# Tuning a nanobody against an RNHCP domain-containing protein

The target is an RNHCP domain-containing protein from candidate-phyla bacteria, possibly one domain of a longer chain. The binding site covers its C-terminal helix and the neighbouring strands and loop.

Target sequence: MSFKVINEEFTCEWCGEINPPSKGTCRNHCRKCLCSKHVDEKFPGDRESSCFGKLEAVGAQTHPKHEIVIIHKCQKCGKQIQNKKSEDDNLDEILRIMKSVAERL

Starting nanobody (VHH), the first lead: EVQLVESGGGLVQPGGSLRLSCAASGRTFSIDAMGWFRQAPGQEREFVALILTAIGAGDYSDSAKGRFTISRDNAKNTVYLQMNSLKPEDTGVYFCAALVIIGGPYQYWGQGTQVTVSS

Backbone model:
Amino acid sequence: MSFKVINEEFTCEWCGEINPPSKGTCRNHCRKCLCSKHVDEKFPGDRESSCFGKLEAVGAQTHPKHEIVIIHKCQKCGKQIQNKKSEDDNLDEILRIMKSVAERL
Amino acid sequence: EVQLVESGGGLVQPGGSLRLSCAASGRTFSIDAMGWFRQAPGQEREFVALILTAIGAGDYSDSAKGRFTISRDNAKNTVYLQMNSLKPEDTGVYFCAALVIIGGPYQYWGQGTQVTVSS
Repeated sequence: MSFKVINEEFTCEWCGEINPPSKGTCRNHCRKCLCSKHVDEKFPGDRESSCFGKLEAVGAQTHPKHEIVIIHKCQKCGKQIQNKKSEDDNLDEILRIMKSVAERL
Repeated sequence: EVQLVESGGGLVQPGGSLRLSCAASGRTFSIDAMGWFRQAPGQEREFVALILTAIGAGDYSDSAKGRFTISRDNAKNTVYLQMNSLKPEDTGVYFCAALVIIGGPYQYWGQGTQVTVSS
């Protein structure tokens, strides 16, 4: 099994935000628009998926001790993935998504 | 299962203030956000305000910004809507809502509390 843990600066291909390397856990989504690419198949960071679909944030969950988890859904294959919120993630975008969920229900 | 009970509605003159409360019970640890919606007779229910339970950050409708404040107390089981500078168009039934993402998304509703702004 081969893993590559990515903690490098990247430019978001959807919104253009420059994402610097994060302290601690590697980034797996854009801090501004929260989008990502579906590259993992079995384990977080394994990069063994052949899908490459866009992952969009579709919700957020609260966990004990003030942890937030962002729920991503692949727009190509429908797989849902949970990713821990980064401390510099755009809070206004998280709020917008949760408002949208609440209004649709 | 989550149960919500609103209180604090009433009759107030234009320019006045009210503070609504919403107490949550049941599986409250699963609540990801709480908020307020309102409904006037013959109208669709409309969003007023929302607060994330983990970090206390909130958002508002355009009509509420600058006049209303959503907050959560230290117990995290009660949210408040402080409504200032009330106008007749704020009249309606105010519903508390709780949003649960796990297994859902699901939304739970209270029974509502009447707010009437009239001279």

Residues are numbered sequentially along each chain, without an antibody numbering scheme. All structures and effects on binding are computed, so treat them as plausible estimates rather than measurements.

## Design 1

Problem: How would A54E, in CDR2, change the interaction with the target?

Solution: It is predicted to change little. Like Ala54, Glu54 rests against target Thr62 and hydrogen-bonds through its backbone to His66. It also reaches target His63, but binder Ile55 loses contact with target Leu91. The starting design remains the current lead.

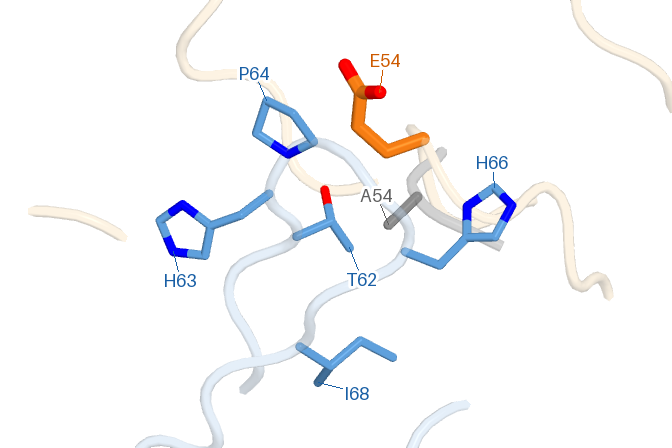
A54E near target Thr62, His63 and His66, with the old side chain gray, the new one orange and target residues blue. Throughout, dashed lines are the polar contacts of just the one model drawn; a bond that most other predictions lack is treated as absent in the text.

## Design 2

Problem: Does L99M, in CDR3, leave the binder's affinity intact?

Solution: No, predicted affinity drops sharply. Binder Leu99 lies against Met98 and Val101 of the target helix. Methionine is also hydrophobic, so leucine's branched shape may matter, but the variant cannot be placed reliably enough to tell. Leu99 stays.

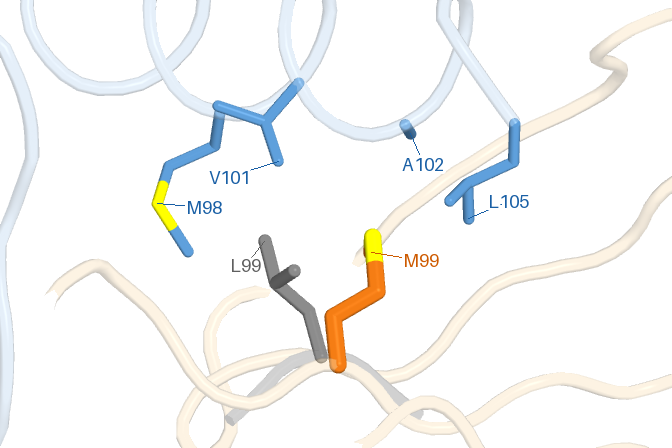
L99M beside target Met98, Val101, Ala102 and Leu105.

## Design 3

Problem: If the binder carried L52D, in CDR2, would its binding get stronger?

Solution: No, it is expected to weaken greatly. Binder Leu52 covers target Leu95 and Met98, and with aspartate no dependable binding arrangement emerges. A short, charged side chain probably cannot repay the cost of shedding water on this hydrophobic patch. Leu52 is kept.

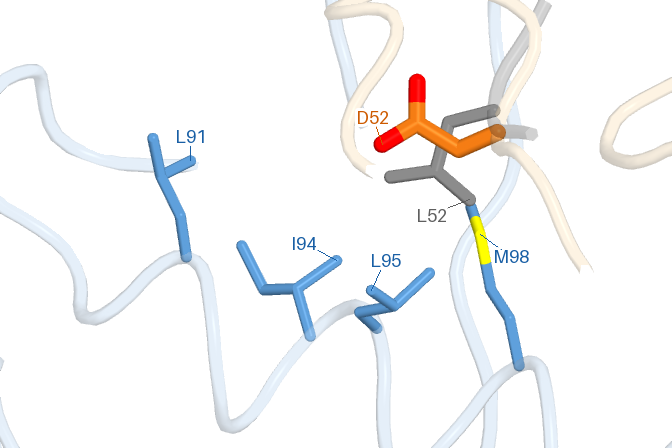
L52D with target Leu91, Ile94, Leu95 and Met98.

## Design 4

Problem: How would I101G, in CDR3, change the interaction?

Solution: Modelled binding stays about the same. Binder Ile101 contacts target Gln61 and Met98, whereas glycine only grazes Gln61. Binder Leu99 and Pro105 also lose helix contacts, while the backbone of binder Tyr60 gains a hydrogen bond to target Lys99, which may compensate. The substitution is not adopted.

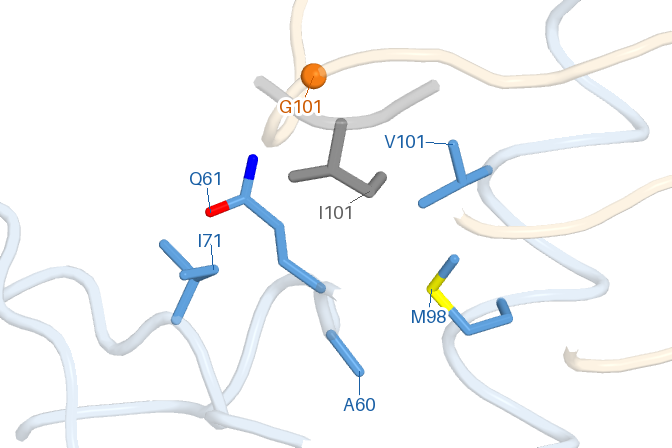
I101G near target Gln61, Ile71, Met98 and Val101.

## Design 5

Problem: Does I55D, in CDR2, leave affinity intact?

Solution: No, computed affinity drops. Binder Ile55 nestles against target Ile68 and Leu91, which aspartate hardly reaches. The likely cost is lost hydrophobic contact, despite binder Ile101 now meeting target Ile71. The current lead keeps Ile55.

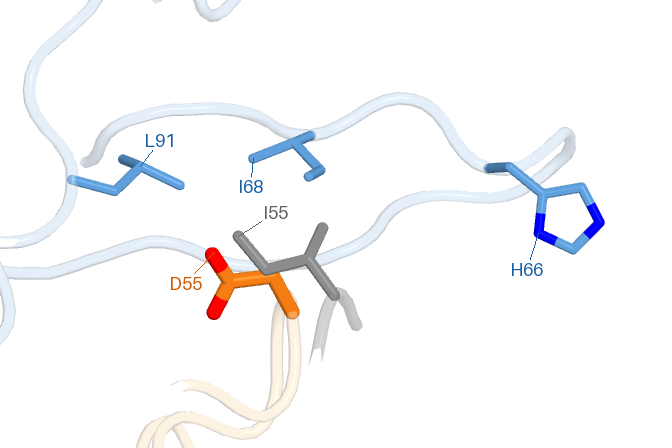
I55D beside target His66, Ile68 and Leu91.

## Design 6

Problem: If the binder carried I101N, would it bind more strongly?

Solution: No, it is predicted to bind more weakly. Asparagine gives up isoleucine's contact with target Met98 and only brushes Gln61, and binder Pro105 parts from target Val101. Since glycine is tolerated here, the penalty may come from putting a polar amide near hydrophobic residues more than from losing isoleucine. Ile101 stays.

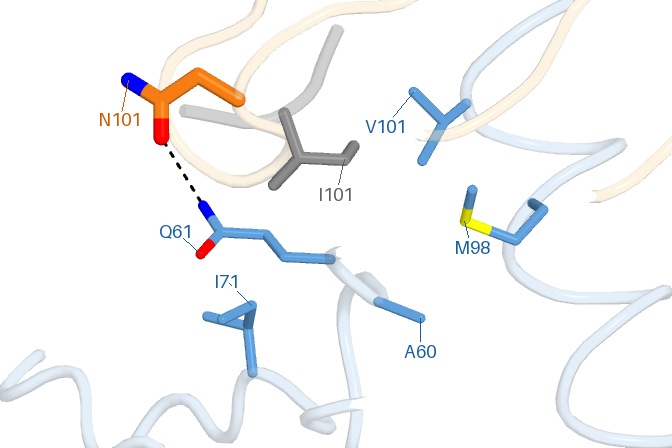
I101N near target Gln61, Ile71, Met98 and Val101.

## Design 7

Problem: How would L52R change the interaction?

Solution: It would weaken it severely, according to the prediction. Arginine replaces the leucine lying on target Leu95 and Met98, and the binder's placement becomes uncertain. Both charges fare badly here, suggesting that this patch needs a nonpolar partner. Leu52 stays.

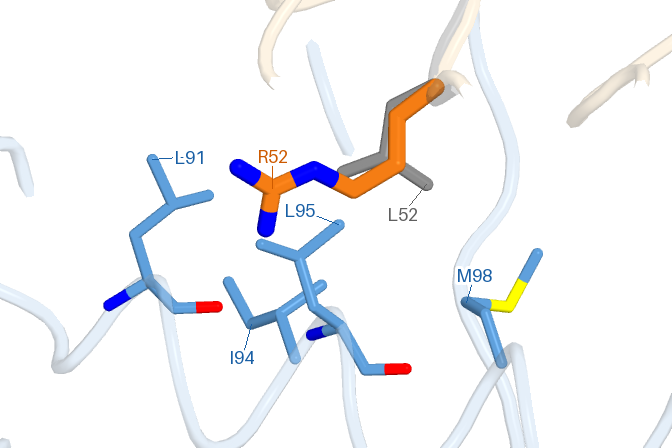
L52R laid onto the earlier design's pose, with target Leu91, Ile94, Leu95 and Met98.

## Design 8

Problem: Does L50I, in CDR2, leave affinity intact?

Solution: Yes, predicted affinity is intact. Binder Leu50 only skims target Leu95, Met98 and Lys99, while isoleucine sits firmly against Met98, Lys99 and Ala102. Binder Phe37, Phe47 and Asp59 gain contacts, but Leu99 and Pro105 lose some, so the changes may cancel. The current lead is unchanged.

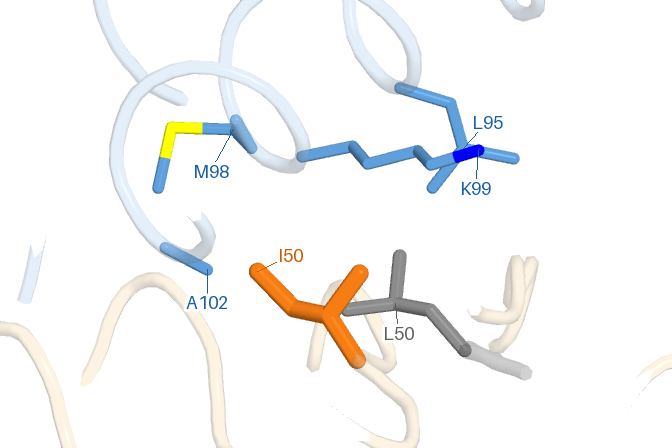
L50I beside target Leu95, Met98, Lys99 and Ala102.

## Design 9

Problem: If the binder carried L50A, would its binding get stronger?

Solution: No, modelled binding is far weaker, and no reliable complex emerges. Although binder Leu50 touches the target helix only lightly, its bulk may fill space or support neighbouring side chains in a way that a methyl group cannot. Leu50 is kept.

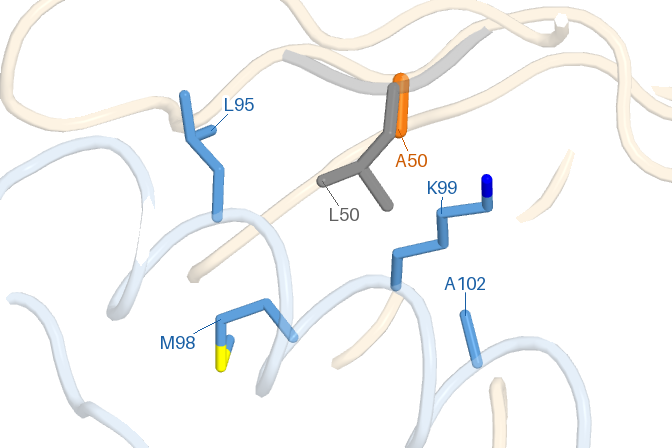
L50A laid onto the earlier design's pose, with target Leu95, Met98, Lys99 and Ala102.

## Design 10

Problem: How would I102L, in CDR3, change the interaction?

Solution: It is predicted to strengthen it. Binder Ile102 presses against target Gln61, whereas leucine makes only glancing contact, so the contacts do not explain the gain. Moving the side-chain branch away from the backbone might suit the loop better. This design becomes the current lead.

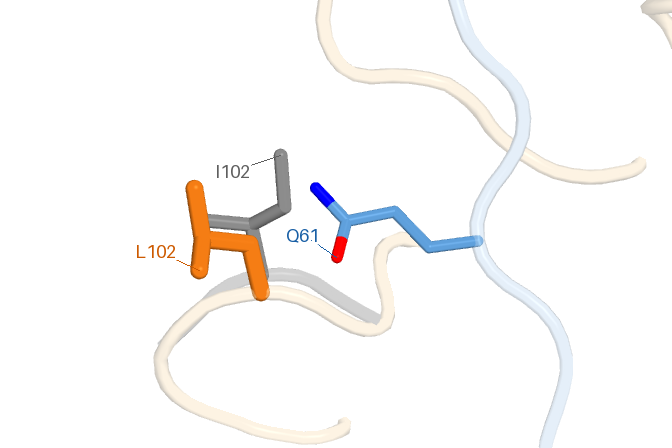
I102L next to target Gln61.

## Design 11

Problem: Does L50Q leave the current lead's affinity intact?

Solution: No, computed affinity falls steeply. In the current lead, Leu50 rests on target Met98; with glutamine, the binder cannot be positioned with confidence. Glutamine has comparable bulk but a polar tip, so size alone seems insufficient. Leu50 stays.

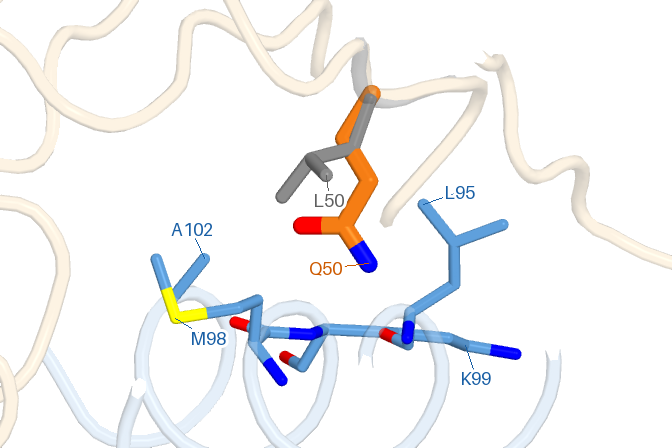
L50Q laid onto the earlier design's pose, with target Leu95, Met98, Lys99 and Ala102.

## Design 12

Problem: If the binder carried Y106S, in CDR3, would its binding get stronger?

Solution: Yes, it is expected to get stronger. Tyrosine and serine alike only graze target Leu105. The contact changes lie in CDR2: binder Ile55 gains target Glu67, Ala54 loses its contact and backbone hydrogen bond with target His66, and Ala57 leaves target Leu95. These shifts offer no clear explanation. The current lead now carries I102L and Y106S.

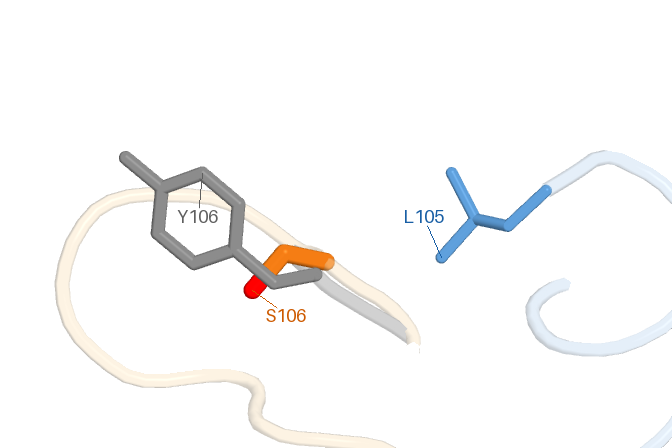
Y106S next to target Leu105.

## Design 13

Problem: How would L50G change the interaction?

Solution: It is predicted to weaken it greatly. Glycine removes the side chain that meets target Met98, and the resulting complex is too uncertain to interpret. Together with alanine, glutamine and isoleucine, this points to a need for both bulk and hydrophobicity. Leu50 is retained.

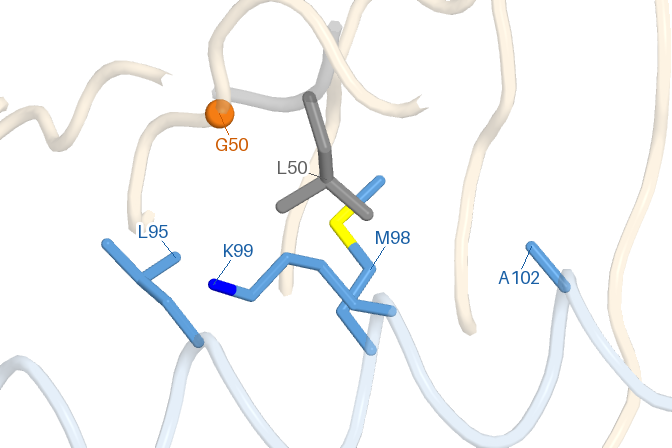
L50G beside target Leu95, Met98, Lys99 and Ala102.

## Design 14

Problem: Does Q107L, in CDR3, leave affinity intact?

Solution: Yes, modelled affinity holds. Binder Gln107 lies against target Ala102 and Leu105 and hydrogen-bonds to the Ala102 backbone. Leucine keeps both contacts without the bond, so that bond may be dispensable or offset by a more hydrophobic side chain. The current lead keeps Gln107.

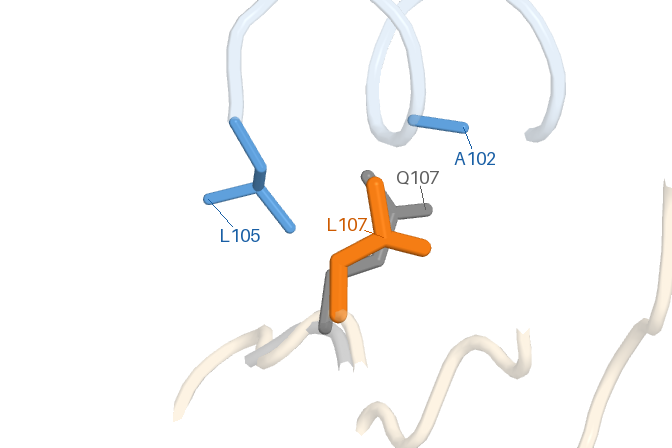
Q107L with target Ala102 and Leu105.

## Design 15

Problem: If the binder carried G58A, in CDR2, would it bind more strongly?

Solution: No, predicted binding stays about the same. Either residue makes only marginal contact with target Leu95. Binder Ala57 regains its own contact with Leu95, without evident benefit. Gly58 stays.

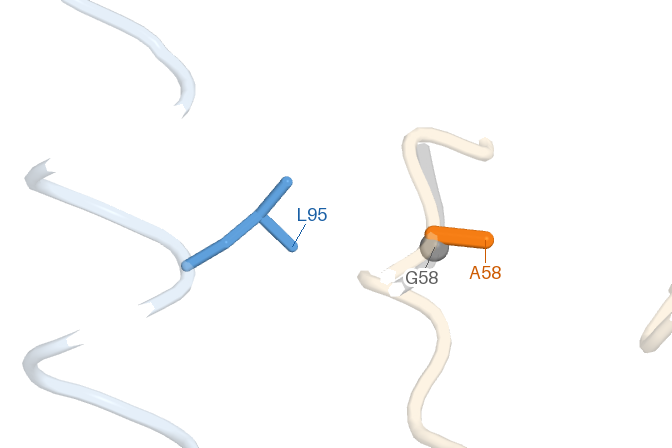
G58A next to target Leu95.

## Design 16

Problem: How would A54Y change the interaction?

Solution: The prediction suggests little change. In the current lead, Ala54 contacts target Thr62, Glu67 and Ile68. Tyrosine lies along Thr62, His63 and Pro64 and restores the backbone hydrogen bond to His66. Binder Asp32 and Thr53 now bond to target Thr62 through their backbones instead of their side chains, and Ile55 loses target Glu67. This looks like an even trade, and Ala54 stays.

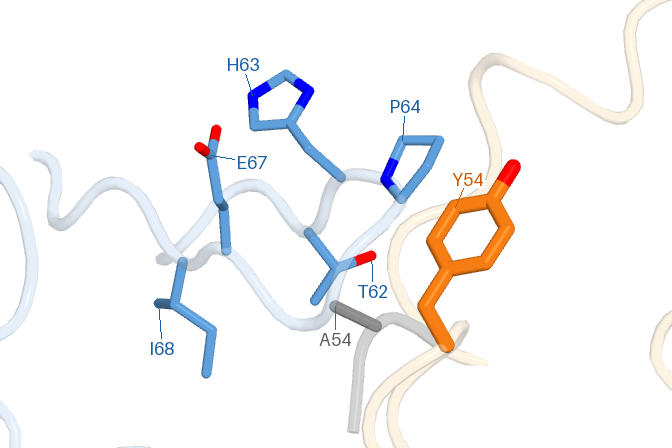
A54Y near target Thr62, His63, Pro64, Glu67 and Ile68.

## The resulting design

The best design is Design 12, carrying I102L and Y106S. It is predicted to bind far better than the starting nanobody, with moderate confidence in the modelled interface.

Final sequence: EVQLVESGGGLVQPGGSLRLSCAASGRTFSIDAMGWFRQAPGQEREFVALILTAIGAGDYSDSAKGRFTISRDNAKNTVYLQMNSLKPEDTGVYFCAALVILGGPSQYWGQGTQVTVSS

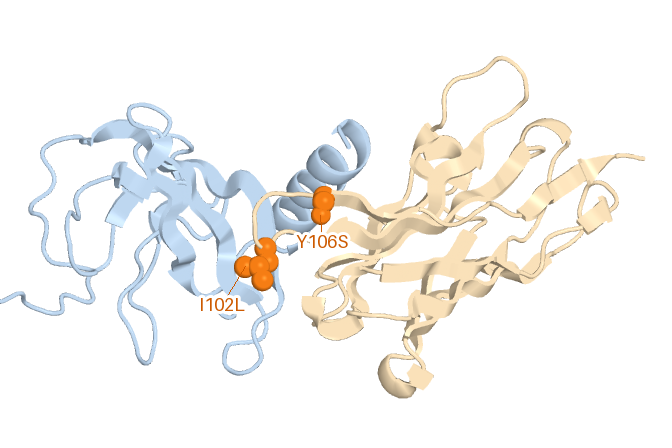
The final complex, with the target pale blue, the binder pale orange and the side chains changed by I102L and Y106S as orange spheres.

## What this target wants from a binder

The predictions favor branched hydrophobic side chains facing the target helix around Leu95, Met98 and Val101. That means leucine or isoleucine at binder position 50, and leucine at 52 and 99. Binder Ile55 extends this surface to target Ile68 and Leu91. Framework Phe37 and Phe47 also meet the helix, and binder Asp32 and Thr53 hydrogen-bond to target Thr62, though no substitution tests these four.

In CDR3, the predictions favor leucine at 102 and serine at 106, although both hardly touch the target. Binder position 54 accepts quite different side chains, 58 accepts alanine and 107 accepts leucine, all without predicted gain.

The same predictions argue against either charge at binder position 52, aspartate at 55, small or polar residues at 50, methionine at 99 and asparagine at 101.